A binder for this site on a bacterial ASCH domain-containing protein had to meet two chemical demands at once. Leucine, isoleucine, proline and phenylalanine side chains offered nonpolar surface to cover, but among them lay lysines and carboxylates, which are costly to take out of water without a partner.

The target sequence was: MEDLFDEEPKNFIISIKPNYALKIIDGVKTVELRRRFPVDNIKGGKVIVYASSPIKEIIGYAIIESVEKLSVAKLWRKYNKEACVEKDFFNTYFEGVEEGYAVSLSHPVKLELPIDVKSLEKKYKISAPQSYCYASAKILKAIGV

The starting design, an 88-residue minibinder, was: QQAELIAALRELLREMQAALAAVEERNRRRRRRGGRERRRARRRERALKELAETAKYLLLYRGRAPYPLSPAIVSGIWREFMRYLRQQ

In silico complex, binder last:
């Protein structure tokens, strides 16, 4: 029997520093680490990558393979290489929390025409997220998904 | 024009890499400084390193078809580097 009744997974826009955003789209960074991220109905959803200042563009997307809630110590041990983070940055980012989230990503896609922040605001009525937001059908259609 | 933007970004990258080499050497010499000052110096070094890395990735993946380089991005990188220099 086919899995025709799978729930539609949630899709996201994430805001991320340019060097990490580019590494995601290049396929070098396969795990994104977050202090908070939803865990329900996620697998197969898309993460649309917004590269923050000075790029200020949606540059591509990737597919969520899994989201794991782990202790900060386990996040470092298991995913520091795949997340492409240095220890002092990691320690600063997770200061004050005991657990965080590893978002595993695959199938990165570079947009031929990145969507700059002015177009995002004018055409799609979306402000660049501080951390993440849910992606609307309109923006998904604009990037061809 | 794209050739002009690429040349500008390459020059910016060279300047940032030179500044980064100088600050990395300076931070090695000053390892005996207090913890707060040392932590601030490492944050400044990391910020410059990330900016230079961004410029390098842009030169690799933008600046030719189909991925053109915009003046806004180049000027943004320039402004962030100037801000770094003013805070030295």

All structures and binding outcomes here were predicted by computer, and none was measured. Each mutant was built on the working design, the best so far, and compared with it.

Y67L left predicted binding essentially unchanged. In a binder loop, Tyr67 had rested against the target's Glu112, and leucine settled on its Pro114 instead, apparently an even trade. The starting sequence remained the working design.

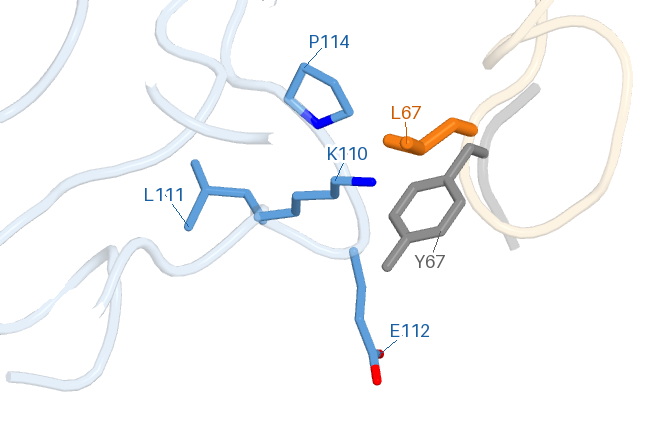
Y67L near target Glu112 and Pro114, with the old side chain gray, the new one orange and target residues blue. Dashes in these pictures mark polar contacts in a single prediction; the description keeps to bonds found in a majority of the models.

Y67N/G76M ranked far lower. Binder Tyr67 had met target Glu112, and Gly76 in helix 3 had grazed target Pro54, but the mutant could not be placed reliably, leaving no new contacts to interpret.

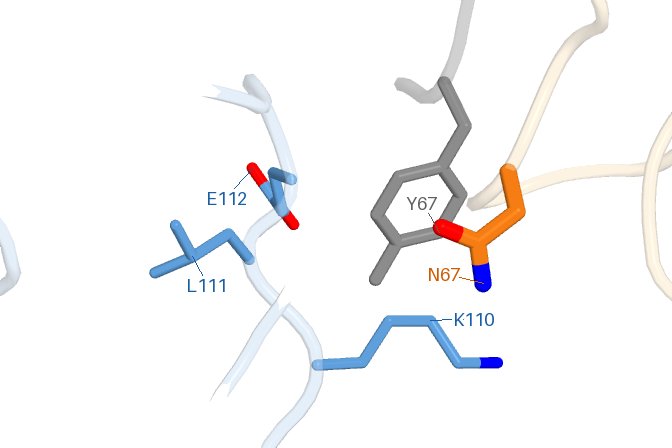
Y67N beside target Lys110, Leu111 and Glu112.

With Y67L/G76A, predicted binding was reduced. Leu67 reached target Leu113 and Pro114, but binder Ile73 lost target Ile55, and binder Glu80 lost target Ser53 and Pro54. Since Y67L alone had been neutral, the added methyl group at 76 probably disturbed the seating of helix 3.

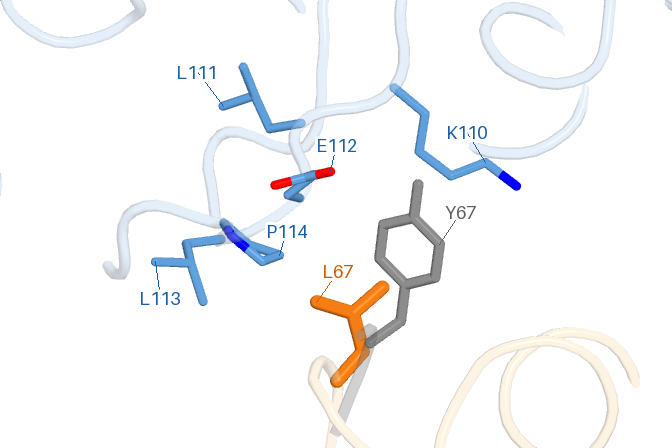
Y67L with target residues Lys110 through Pro114.

E45R/R46L ranked higher and became the working design. In binder helix 2, Glu45 had lacked a regular partner, while Arg46 had paired with target Asp88 and leaned on its Phe89. Now Arg45 supplied the salt bridge, and Leu46 covered target Asp88, Phe89 and Thr92. Dividing charge pairing and packing between two residues may have helped, though neither substitution was tested alone.

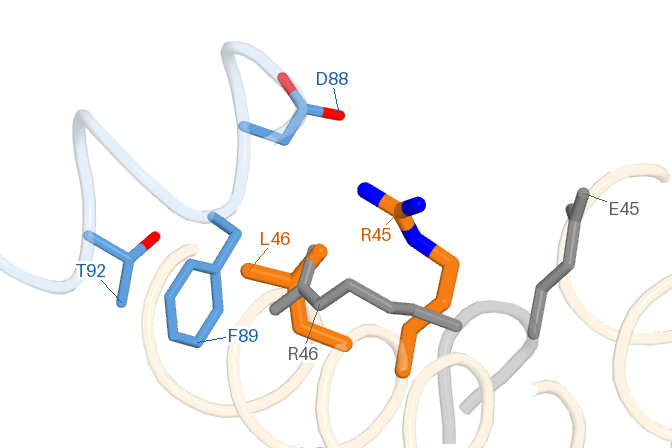
E45R/R46L facing target Asp88, Phe89 and Thr92.

E50R/I73D was far less likely to bind, by the model, and gave no dependable complex. Binder Glu50 had formed a salt bridge with target Lys17, which arginine might repel. Aspartate at 73 would also put a charge where isoleucine had skimmed target Pro54, Ile55 and Glu57. Either could have been responsible.

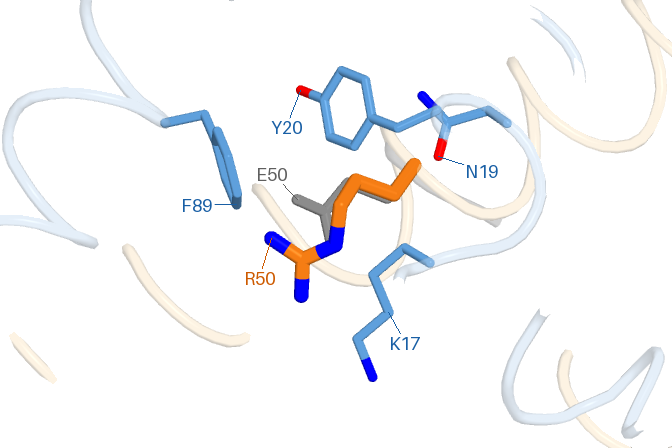
E50R among target Lys17, Asn19, Tyr20 and Phe89.

Predicted binding was greatly improved by E53D, which was carried forward. The shorter acid in helix 2 kept the salt bridge to target Lys23 and gave up target Asn19, which binder Glu50 now touched. Binder Arg45 gained a bridge to target Glu86, although bridges to target Glu95 disappeared. Removing one methylene may have let the helix settle better, but the contacts did not fully explain so large a gain.

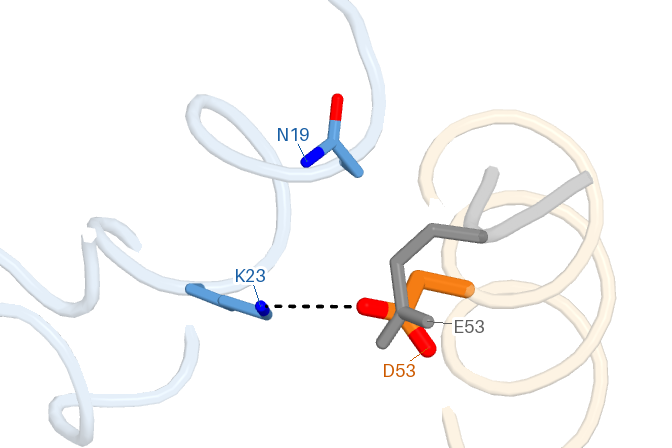
E53D next to target Asn19 and Lys23.

L60N/G76A ranked far lower. Binder Ala76 pressed more closely on target Pro54 than glycine had, but binder Asp53 lost its bridge to target Lys23. Neither residue at 60 held a target contact, so any harm from asparagine, a poor helix former, was probably indirect.

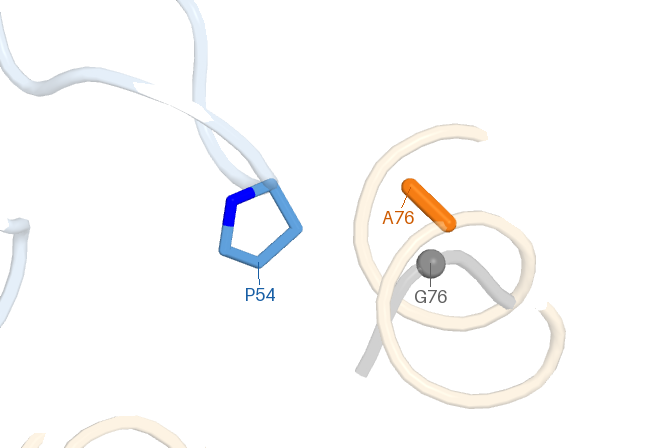
G76A beside target Pro54.

Y61P/P66V reduced predicted binding. The binder's loop residue Tyr61 had lain against target Leu22, Ile25 and Lys110 and hydrogen-bonded to the backbone of target Ile59. Proline kept none of this, a plausible cause. Position 66 had no lasting contact before or after, but could have altered the loop's shape.

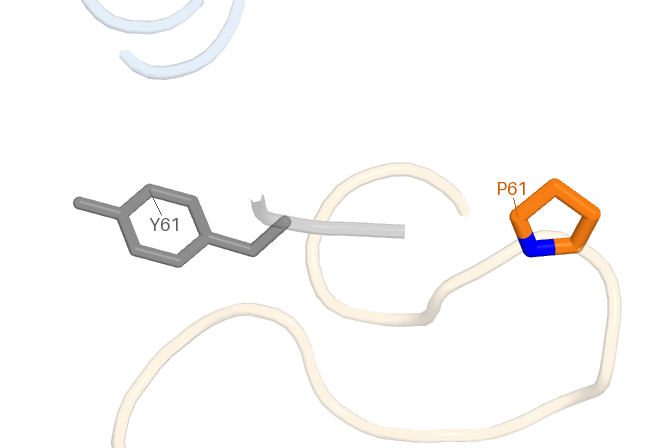
Y61P, with the old binder superimposed on the new pose.

E50Q/P66V ranked far below the working design. Binder Gln50 touched target Lys17 and Phe89 but lacked glutamate's salt bridge to the lysine and its hydrogen bond to target Tyr20. Binder Val66 gained a backbone hydrogen bond to target Lys110. This pair alone could not show which substitution was costly.

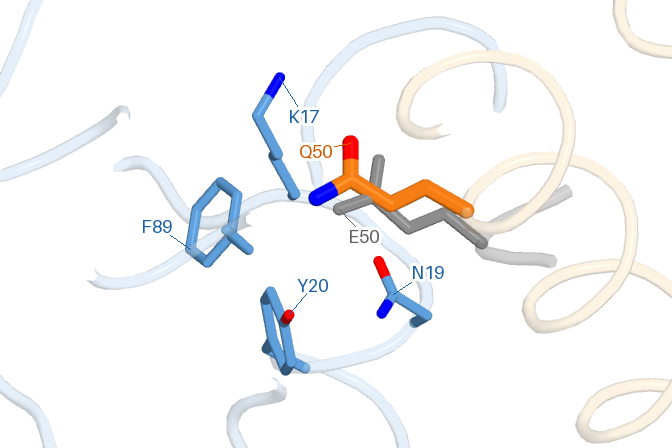
E50Q with target Lys17, Asn19, Tyr20 and Phe89.

For L46N/L58F, predicted binding was sharply reduced. Binder Asn46 stayed on target Phe89 and hydrogen-bonded to its Thr92, while Phe58 met target Leu22 and Ile55 as leucine had. An amide may have been a poor cover for the aromatic ring, or the bulkier residue at 58 may have displaced helix 2, which lost its bridge to target Lys23.

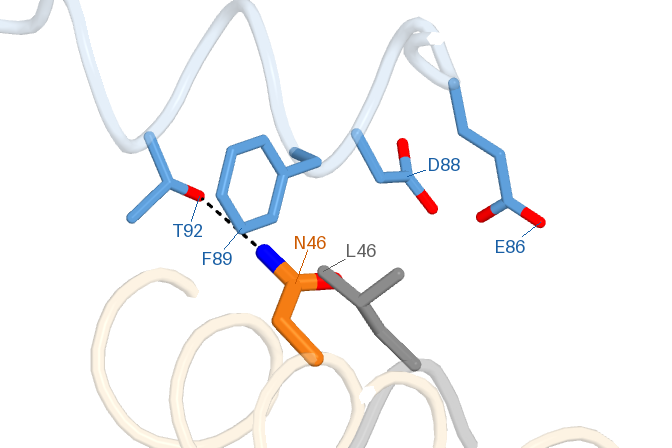
L46N near target Glu86, Asp88, Phe89 and Thr92.

By the model, Y61R was less likely to bind. The binder's new arginine paired with target Asp26, but sat near the positive charge of target Lys110 and gave up tyrosine's packing and hydrogen bond. As with proline, loss of the ring's contacts seemed to matter, and a salt bridge did not compensate.

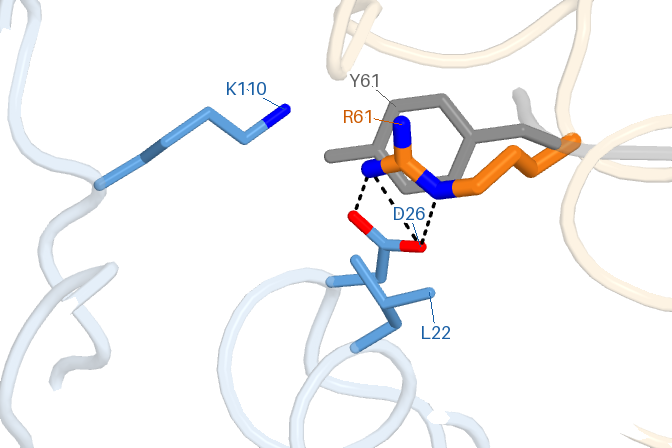
Y61R near target Leu22, Asp26 and Lys110, with the old binder overlaid on the new pose.

T54F/R62Q ranked about level and was not kept. In helix 2, Thr54 had touched target Pro18 and hydrogen-bonded to the backbone of its Asn19. Phenylalanine lost that bond but spread onto target Leu22, Pro54 and Ile55. In the loop, Gln62 gave up arginine's hold on target Lys110 and Glu112, so a gain and a loss may have cancelled.

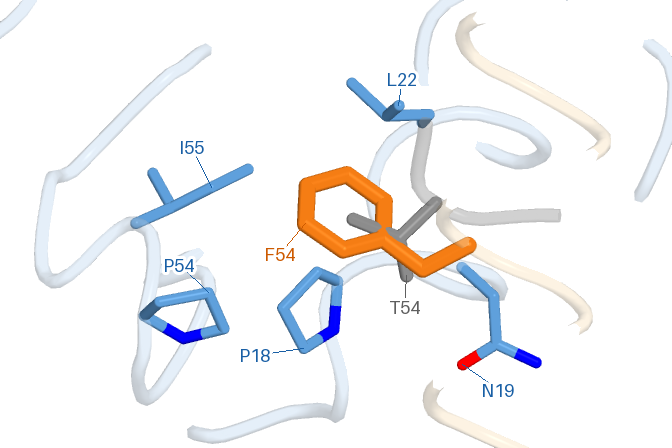
T54F among target Pro18, Asn19, Leu22, Pro54 and Ile55.

L46K/R62W ranked far lower, with no trustworthy arrangement of the chains. It put a charge where binder Leu46 had covered target Phe89 and removed the arginine that paired with target Glu112. The share of each remained unknown.

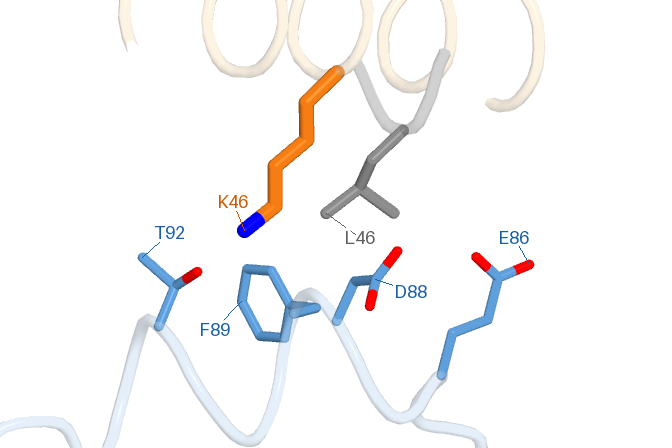
L46K beside target Glu86, Asp88, Phe89 and Thr92.

Q1G/E50Q improved predicted binding, and both substitutions entered the working design. Binder Gln50 lay against target Lys17 and Asn19 without the former salt bridge. Meanwhile binder Arg43, Arg45 and Leu51 gained contacts with target Thr92, Asp88 and Pro54, respectively, and binder Asp53 lost its bridge to target Lys23. Position 1 had no stable contact either way, making Gln50 the likelier contributor, though this was not isolated.

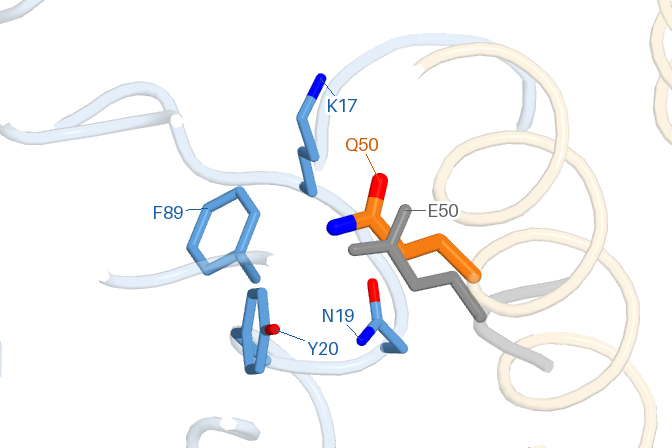
E50Q alongside target Lys17, Asn19, Tyr20 and Phe89.

The model made Y67L/M82E far less likely to bind. By now binder Tyr67 nestled against target Leu22, Ile59 and Pro114 and hydrogen-bonded to its Glu57, whereas leucine only brushed Leu22 and Pro114. A once neutral substitution thus had more to lose. Binder Glu82, like methionine, did not engage the target, but might have unsettled helix 3.

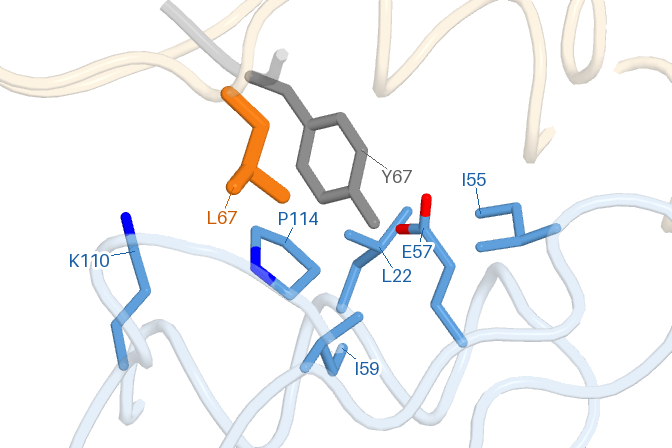
Y67L near target Leu22, Glu57, Ile59 and Pro114.

Y57N/Y67F greatly reduced predicted binding. Binder Tyr57 in helix 2 had spanned target Asn19, Leu22 and Lys23, hydrogen-bonding to the lysine, and asparagine retained only Leu22. Binder Phe67 kept target Leu22 and Pro114 but lost Ile59 and, lacking a hydroxyl, the bond to Glu57. Both losses could have contributed.

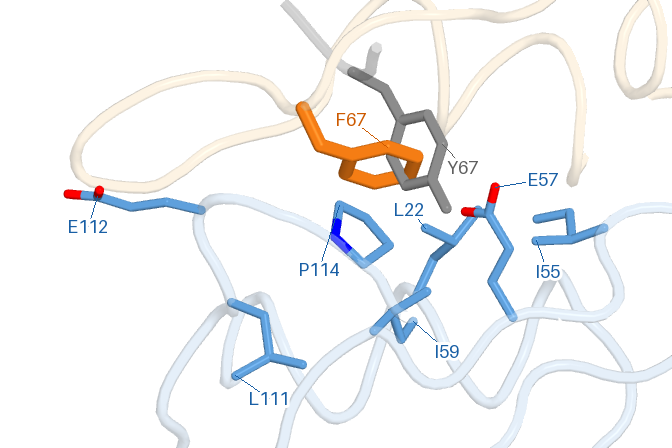
Y67F with target Leu22, Glu57, Ile59 and Pro114.

T54H/I77V ranked far lower and yielded no credible bound structure. Binder Thr54 had contacted target Pro18, Asn19 and Ile55, and Ile77 in helix 3 had rested on target Pro54. Because phenylalanine had been accommodated at 54, histidine's polarity or valine's shorter reach seemed a likelier cause than bulk.

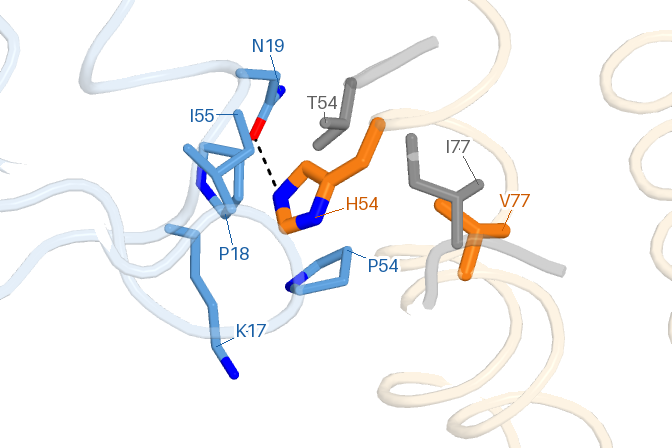
T54H/I77V facing target Pro18, Asn19, Pro54 and Ile55.

P66V on its own left predicted binding greatly reduced. Valine touched target Lys110 where proline had no steady partner, yet distant binder residues Arg43, Arg45 and Tyr57 lost target Thr92, Glu86 and Asn19, respectively. Proline's rigid backbone may have held the loop in a useful shape, which would also fit the two earlier mutants containing P66V.

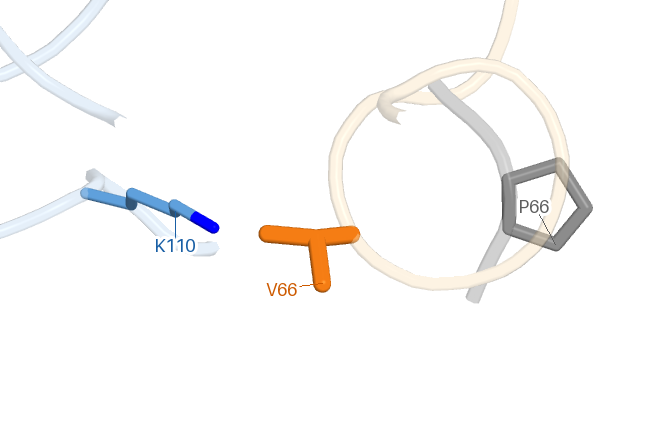
P66V beside target Lys110, with the old binder superimposed on the new pose.

The best design overall was Q1G/E45R/R46L/E50Q/E53D, which ranked far higher than the start and had a confidently predicted interface.

Its sequence was: GQAELIAALRELLREMQAALAAVEERNRRRRRRGGRERRRARRRRLALKQLADTAKYLLLYRGRAPYPLSPAIVSGIWREFMRYLRQQ

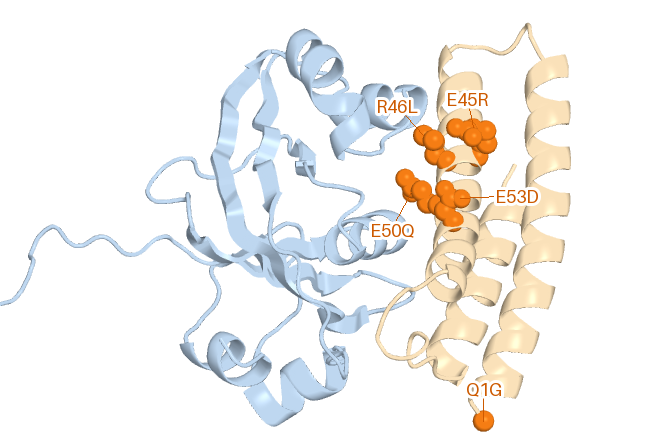
The whole final complex, with the target pale blue, the binder pale orange and side chains that differ from the start as orange spheres.

The predictions favored a binder that met the target's acidic patch of Glu86, Asp88 and Glu95 with arginines at 43 and 45, and covered the neighboring Phe89 with leucine at 46. Further along helix 2, they favored a short aspartate at 53 and accepted a neutral glutamine at 50, so keeping every salt bridge was unnecessary. Binder Tyr57, Leu58, Tyr61 and Tyr67 gathered around target Leu22, suggesting a need for broad nonpolar surfaces with hydroxyls at the edges. Binder Thr54, Ile73 and Ile77 covered the patch formed by target Pro18, Pro54 and Ile55, with binder Glu80 hydrogen-bonding to target Ser53.

The predictions argued against replacing binder Pro66 or Gly76, although both made little direct contact, and against trading the ring at 61 for a charge. Less certainly, since the evidence came from paired substitutions, they disfavored asparagine or lysine at 46, arginine at 50, an acid at 73, and smaller side chains at 57, 77 or a well-seated position 67.